# Varying a nanobody against the ferric uptake regulation protein

The starting design was a 113-residue nanobody directed at the ferric uptake regulation protein of Pseudomonadota. All structures and binding outcomes here came from computer prediction, and none from experiment.

Target sequence: MNTLNIAFPLERSEVVSLLQHFKISPTRQRVEIAEFLFQRPQHLSAEKILDGVTRDGNRVSRATVYNTMGLFSNKGVVREVLIDRERVFYDSNPEVHQHLYNVDTGELTDVYDAEVEMIAEPELPEGLKIIDTDIVYKVTSK

Starting nanobody: DVQLVESGGGLVQPGGSLRLSCAASESISKYYFMAWYRQGPGEQRELVAVIFVVGKANYADSVKGRFTISRDNAKNMVYLLMSNLRPEDTAVYYCNRLNRRPWGQGTQVTVSS

Predicted complex (target, then binder):
Amino acid sequence: MNTLNIAFPLERSEVVSLLQHFKISPTRQRVEIAEFLFQRPQHLSAEKILDGVTRDGNRVSRATVYNTMGLFSNKGVVREVLIDRERVFYDSNPEVHQHLYNVDTGELTDVYDAEVEMIAEPELPEGLKIIDTDIVYKVTSK
Amino acid sequence: DVQLVESGGGLVQPGGSLRLSCAASESISKYYFMAWYRQGPGEQRELVAVIFVVGKANYADSVKGRFTISRDNAKNMVYLLMSNLRPEDTAVYYCNRLNRRPWGQGTQVTVSS
Repeated sequence: MNTLNIAFPLERSEVVSLLQHFKISPTRQRVEIAEFLFQRPQHLSAEKILDGVTRDGNRVSRATVYNTMGLFSNKGVVREVLIDRERVFYDSNPEVHQHLYNVDTGELTDVYDAEVEMIAEPELPEGLKIIDTDIVYKVTSK
Repeated sequence: DVQLVESGGGLVQPGGSLRLSCAASESISKYYFMAWYRQGPGEQRELVAVIFVVGKANYADSVKGRFTISRDNAKNMVYLLMSNLRPEDTAVYYCNRLNRRPWGQGTQVTVSS
């Protein structure tokens, strides 16, 4: 059961509140990027974000999108999902830590039923602790 | 893992009110969603209400207008105010982060004449 659509889309005022909650100054361009991002639960590359924001009639540079997504990721507004050096996705729901990456389609999707199976955490050297875990299942059509 | 402890349940007559509380072992301000679920006798656990980190809430149709979810990020608390209770609201109520382990022990609400 996926209930995340209950909260989305976020209206502009809700986007501003969200950014302020995460200690991000809601500049016009940041709000425009966030409005596009929080239309629905989604996993987008910075290039797809740039395309979508531009299609909505907003003028933002590539550099602004990349810097903004880095800021949103650092502050926890989005989750950065790394497939490889050239493939970075930004998840508008940062609480999802498991994803399926379809190597045939290039699409990233959420795994919500993680309660069924837990990944065993490794025993750590002294002085280390785990601060985050991301799991990406790479899949193909059969 | 965050520990969630539910309280405030009890026996109440139809039409009555209860306020459920959920205490979290760590800050909930980083969690986008907090939710209340319930499980009636012989039933599967169902979502009752969900609240977004900055206050937007939504409800199952069966409780809309009667239940109010709220969260106090500063106190690490989530609440469910239940009014005009009906016998079909009888269930164990659970606080959670959108169907994520671990689940708390829940708090029993019984609505009976």

Residues are numbered sequentially along each chain, without an antibody numbering scheme. The nanobody's CDR2 lay along the target's N-terminal helices, where Lys56 formed a salt bridge with target Glu14. In CDR1, Tyr32 sat among target Leu18, Phe22, Val77 and Pro94, while Arg97 and Arg100 of CDR3 met target Glu95. Each variant was built on, and compared with, the best design so far, called the incumbent.

## The helix face and neighboring loops

V54G removed a CDR2 side chain that rested on target Ser17 and His21. Predicted affinity decreased sharply, and no reliable binding pose emerged. Glycine probably left the helix uncovered and loosened the loop.

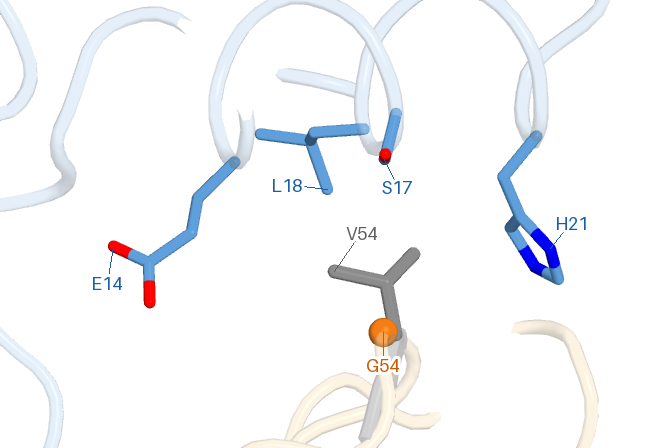
V54G overlaid on the incumbent's pose near target Ser17 and His21, with the old side chain gray, the new orange and target residues blue. Throughout, dashed lines are the polar contacts of just the one model drawn; the text goes by what most predictions agree on, which may be fewer bonds.

Y32S/V54I/R101G changed the same valine, the loosely engaged Arg101, and Tyr32, which both filled a hydrophobic patch and hydrogen-bonded to the backbone of target Val77. It was predicted to impair binding severely and had no dependable pose. Losing the large ring was a plausible cause, though it was not tested separately.

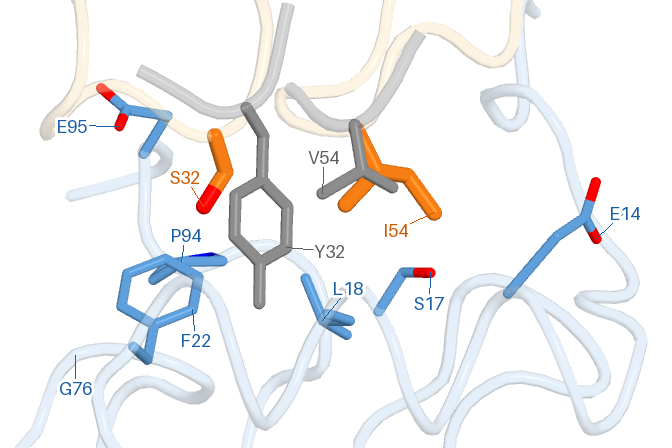
Y32S and V54I near target Ser17, Leu18, Phe22 and Pro94.

S29H/Y32W/R97H altered that tyrosine, Ser29, whose backbone bonded to target His21, and Arg97, which paired with target Glu95. Predicted affinity was essentially unchanged. The binder's His29 added packing and a hydrogen bond with target His21, and Trp32 reached target Phe8 and Phe38. However, the Val77 hydrogen bond and the Glu95 salt bridge disappeared, so gains and losses may have cancelled.

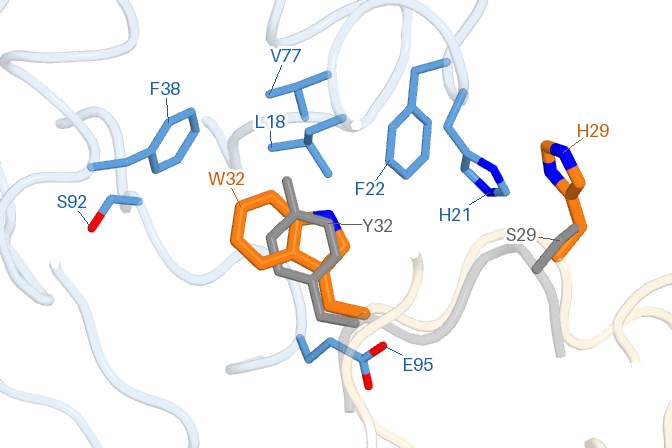
Y32W and S29H near target His21, Phe22, Phe38 and Val77.

In V53S/N58S/N99R, the outgoing Val53 touched target His21, Asn58 touched target Ile6, and Asn99 grazed target Asp113 and Glu115. Predicted affinity decreased greatly, with the pose left uncertain. The serines may have sacrificed packing that an arginine near acidic residues could not repay.

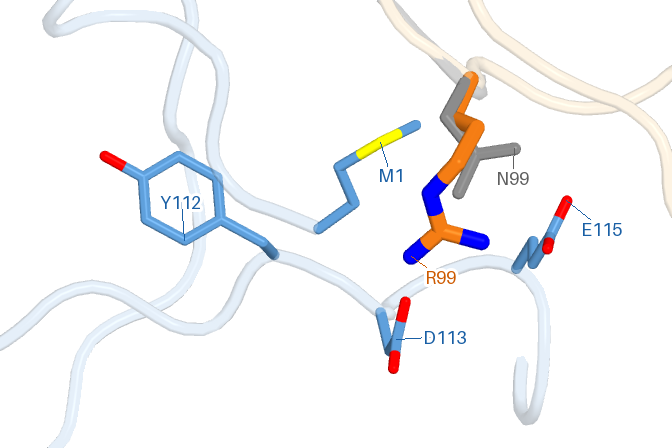
N99R overlaid on the incumbent's pose near target Asp113 and Glu115.

Y31K/F33W/L98W replaced Tyr31, which skimmed target Glu95, Phe33, which lay on target Leu4 and Ala7, and Leu98, also on target Leu4. The variant was predicted to impair binding strongly and found no convincing placement. Two tryptophans might have crowded the space around target Leu4.

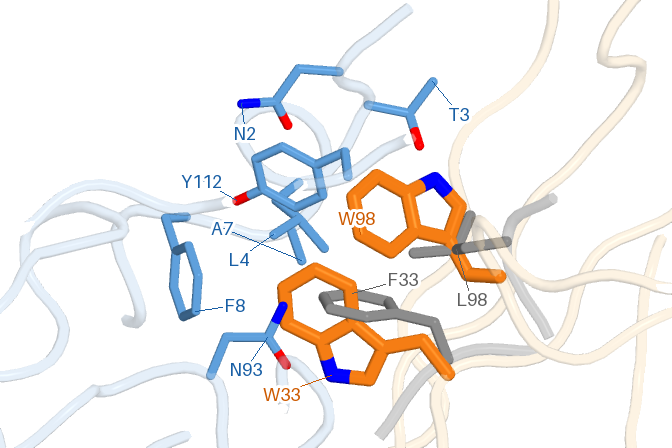
F33W and L98W overlaid on the incumbent's pose near target Leu4 and Ala7.

V54I/K56R/R100E changed the valine on the helix, the lysine paired with target Glu14, and an arginine bonded to the backbone of target Glu95. It was predicted to improve binding and became the incumbent. Ile54 lay across target Glu14, Ser17 and Leu18. Arg56 kept the salt bridge and bonded to the backbone at target Asn5 and Pro9, while Glu100 had no lasting partner. Fuller coverage of the helix may have helped, but no replacement could be credited alone.

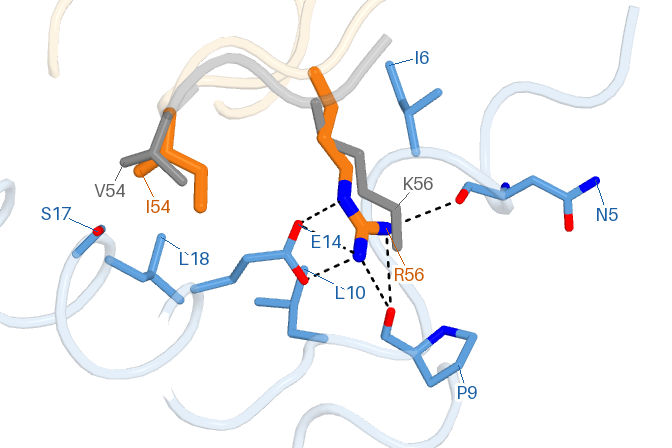
K56R and V54I near target Asn5, Pro9, Glu14 and Leu18.

## Around the target's N-terminus

F52L/L98S/R101E acted on Phe52, now against target Ile6, Ala7 and Leu10, on Leu98, now against target Thr3, and on Arg101, which brushed target Met118. A large decrease in predicted affinity followed. The pose shifted, Leu52 lost target Ile6, Ser98 met target Glu95, and Glu101 touched nothing consistently. Binder Tyr32 also lost its hold on target Glu95, suggesting that the shift suited it poorly.

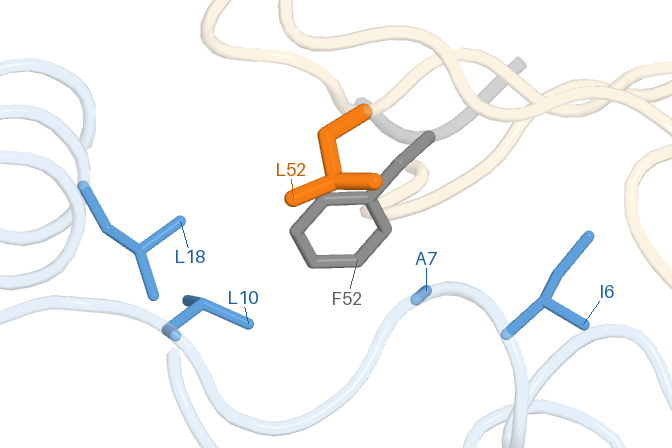
F52L near target Ile6, Ala7, Leu10 and Leu18.

L98S was then tried alone, removing the leucine beside target Thr3. It was predicted to impair binding, though less than the triple replacement. Ser98 found no stable partner, and binder Phe52 slipped off target Ile6. In this pose, the leucine apparently supplied packing that serine could not.

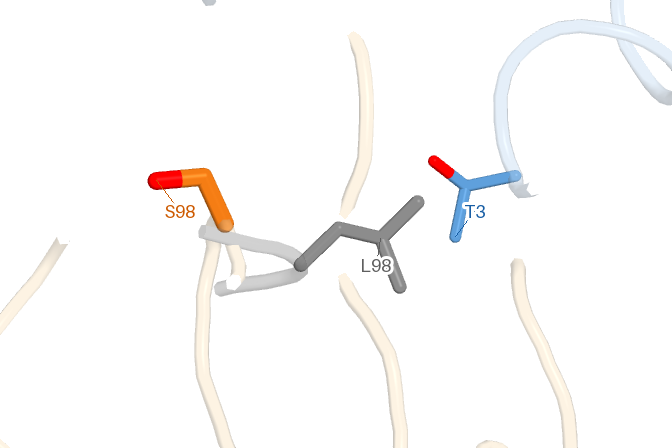
L98S near target Thr3.

Y32G/F52L/N58D changed the tyrosine against target Phe22 and Phe38, the phenylalanine over target Ile6, Ala7 and Leu10, and Asn58, then touching target Met1. Predicted affinity decreased steeply, and no trustworthy pose remained. Shrinking both aromatics, one to glycine, probably removed too much nonpolar surface.

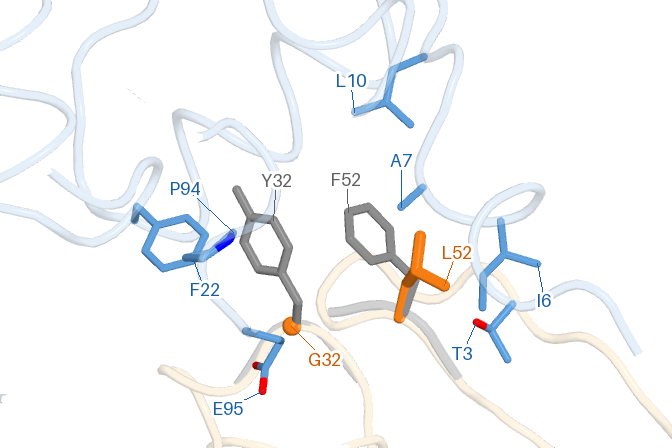
Y32G and F52L overlaid on the incumbent's pose near target Leu10, Phe22 and Pro94.

F52L/V53F/R56N combined that Phe52 replacement with changes to Val53, on target His21, and Arg56, paired with target Glu14. This was predicted to impair binding greatly, leaving the placement unresolved. Short, neutral asparagine could not form the salt bridge, which was one possible cause.

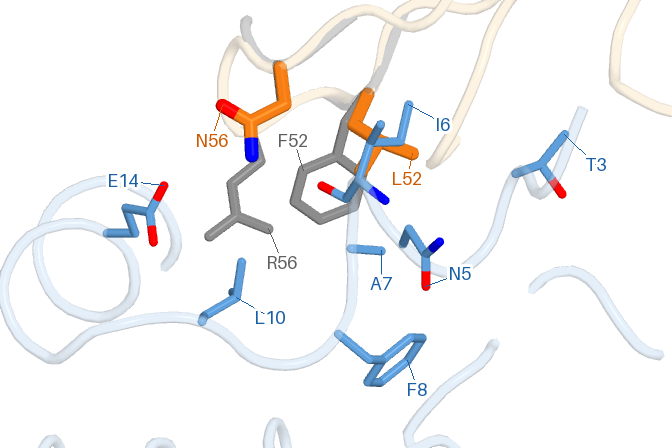
R56N and F52L overlaid on the incumbent's pose near target Ile6, Leu10 and Glu14.

## The hydrophobic patch and Glu14

Y32I alone replaced the ring that lay against target Phe22, Phe38, Pro94 and Glu95 and bonded to the backbone of target Val77. Predicted affinity decreased. In a shifted pose, Ile32 touched target Leu18, Phe22, Val77 and Pro94 but made no hydrogen bonds. Its packing seemingly did not offset that loss in this background.

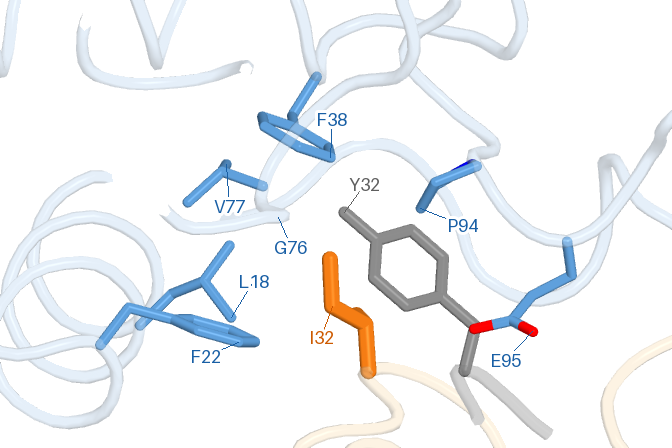
Y32I near target Leu18, Phe22, Val77 and Pro94.

S29H/Y31F/R56Y altered the serine at target His21, the tyrosine grazing target Glu95, and the arginine at target Glu14. The result was a large decrease in predicted affinity, without a credible pose. His29 had been accommodated in an earlier combination and Tyr31 contributed little contact, so losing the charge at 56 was the likeliest explanation.

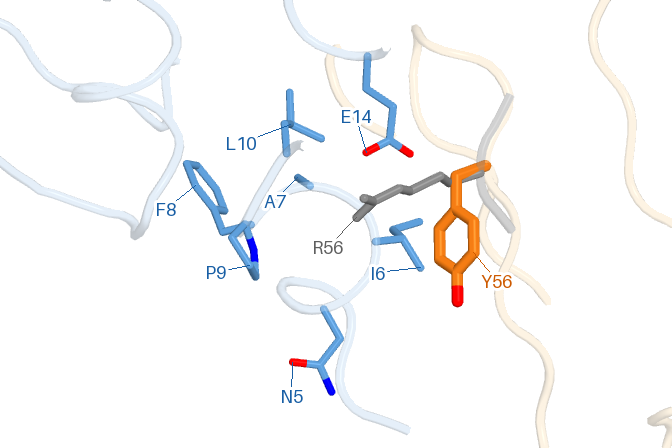
R56Y overlaid on the incumbent's pose near target Asn5, Pro9 and Glu14.

Y32I/F52L/R101E replaced the tyrosine on the hydrophobic patch, the phenylalanine over target Ile6, Ala7 and Leu10, and the arginine near target Met118. It was predicted to improve binding and took over as incumbent. The binder resettled with Ile32 against target Leu18, Phe22, Phe38 and Val77, Leu52 on target Leu10, and Phe33 newly reaching target Phe8 and Pro94. Glu101 made no persistent contact. Since Y32I alone had been unfavorable, the replacements probably depended on one another, perhaps because two smaller side chains allowed a different fit.

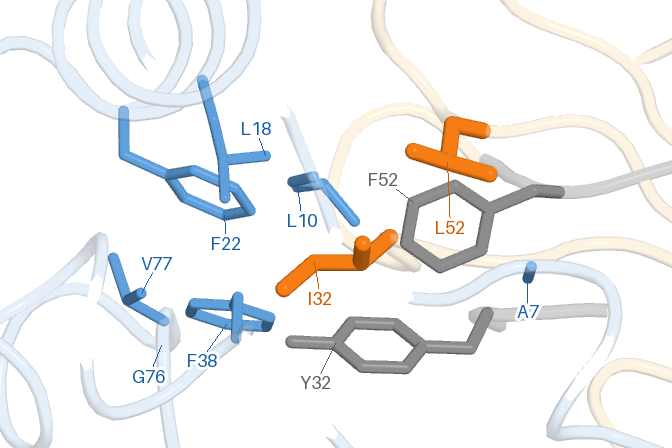
Y32I and F52L near target Leu10, Leu18, Phe22 and Phe38.

K30D/I32W/R56S changed Lys30, at the edge of target Phe22, the newly seated Ile32, and Arg56, bonded to target Ala7 and Glu14. It was predicted to impair binding severely, and no pose could be trusted. Serine could not preserve the salt bridge, and tryptophan, though accommodated earlier, may have been too bulky for this arrangement.

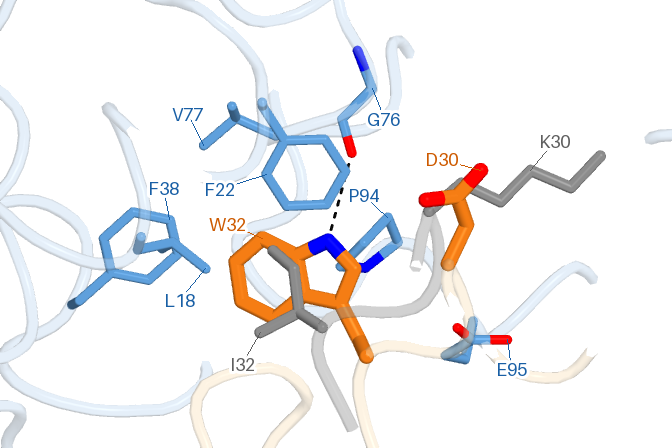
I32W and K30D near target Leu18, Phe22 and Phe38.

## CDR3 and the flanking contacts

I32Y/R56K/E100R restored three starting residues, replacing the isoleucine in the patch, the arginine at target Glu14 and the unpartnered Glu100. Predicted affinity decreased substantially. Tyr32 regained its hydrogen bonds, Lys56 kept the salt bridge, and Arg97 and Arg100 paired with target Glu95. Yet the pose moved, and binder Phe33 and Leu98 left target Pro94. The polar gains did not explain the decline, but Tyr32 may have been a poor match for Leu52.

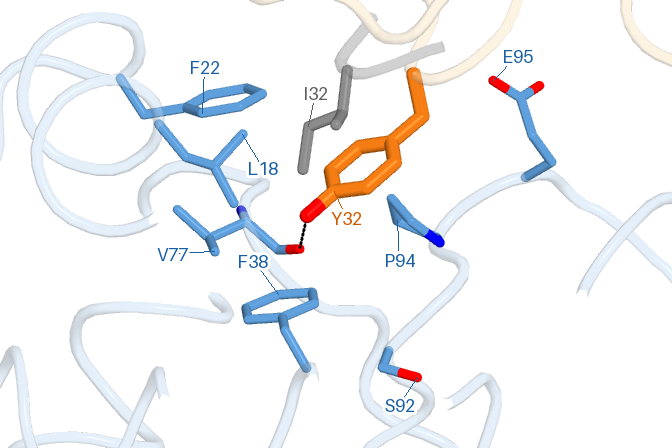
I32Y near target Phe22, Val77, Pro94 and Glu95.

E100R by itself reversed the charge of a residue with no regular target contact. Predicted affinity stayed about level, and the incumbent was retained. Arg100 paired with target Asp132 but also approached target Arg79, so attraction and repulsion may have balanced. This pointed to positions 32 and 56 as the more likely source of the preceding decline.

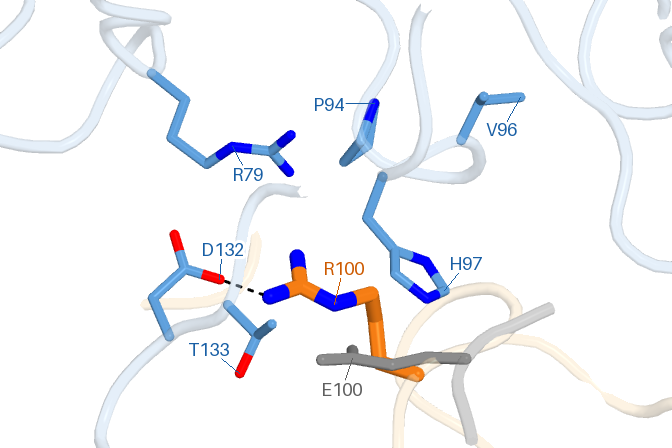
E100R near target Arg79 and Asp132.

L98S was tried on this incumbent, in which Leu98 lay against target Leu4 and Pro94. It was predicted to improve binding and was carried forward. Ser98 rested on target Glu95, and Arg56 regained a backbone hydrogen bond to target Pro9. The same replacement had been unfavorable earlier, so a small polar residue probably suited this position only once the surrounding fit had changed.

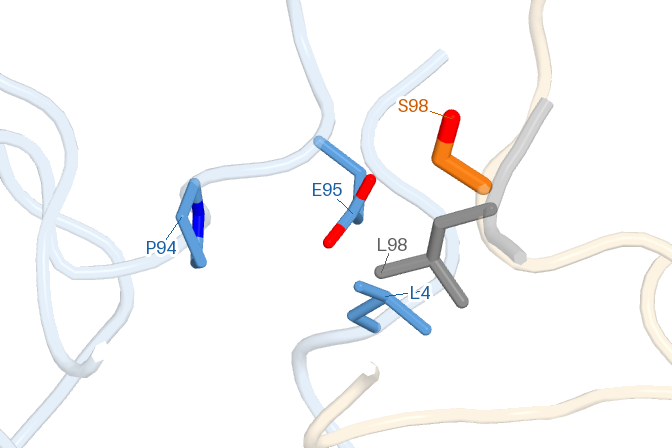
L98S near target Leu4, Pro94 and Glu95.

S29I/R56F/N58F replaced the serine at target His21, the arginine bonded to target Ala7, Pro9 and Glu14, and the asparagine bonded to the backbone of target Ile6. Predicted affinity decreased drastically, with no well-defined pose. The nonpolar side chains probably left polar target groups unsatisfied.

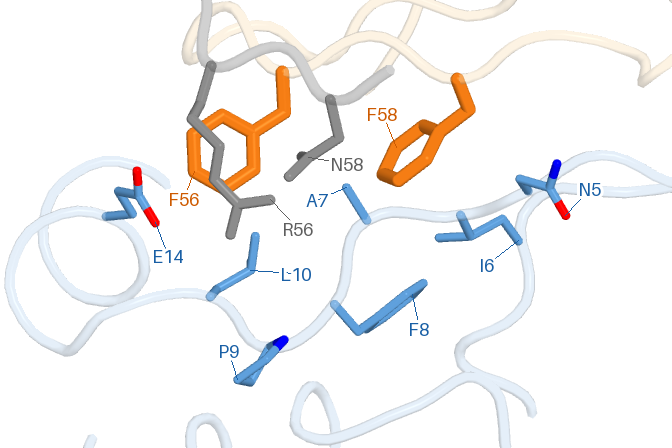
R56F and N58F near target Ile6, Ala7, Pro9 and Glu14.

## What the target favors

The best design carried Y32I/F52L/V54I/K56R/L98S/R100E/R101E. Its interface was modelled confidently, and its predicted affinity was far above that of the starting nanobody.

Best design: DVQLVESGGGLVQPGGSLRLSCAASESISKYIFMAWYRQGPGEQRELVAVILVIGRANYADSVKGRFTISRDNAKNMVYLLMSNLRPEDTAVYYCNRSNEEPWGQGTQVTVSS

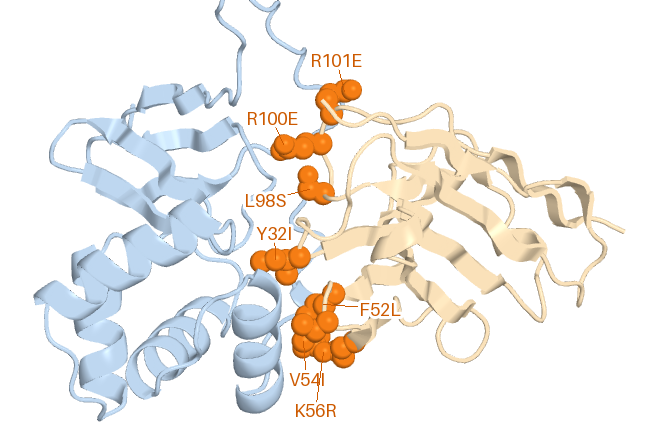
The final complex, with the target pale blue, the binder pale orange and side chains that differ from the start as orange spheres.

The predictions favored a hydrophobic center. Binder Ile32 occupied the patch formed by target Leu18, Phe22, Phe38 and Val77, while Phe33 covered target Leu4, Ala7 and Phe8. Binder Leu52 rested on target Leu10, and Val53 and Ile54 lined the helix from target Glu14 to His21. Ile32 was favored only in company with Leu52 and Glu101.

Around that center, the predictions favored a long, positive side chain at binder position 56, able to reach target Glu14 and the nearby backbone. Binder Ser29 and Asn58 hydrogen-bonded to target His21 and Ile6, and Arg97 paired with target Glu95. Serine was preferred at 98 only in the later arrangement. Position 100 accepted either charge, although Glu100 ultimately bonded to target His97.

The predictions argued against glycine at 54, very small residues at 32, neutral residues at 56, and paired tryptophans at 33 and 98. Only the first was tested alone, so the others remained inferences. They also argued against judging a replacement apart from its neighbors, since the preferred side chains at 32 and 98 changed with the rest of the binder.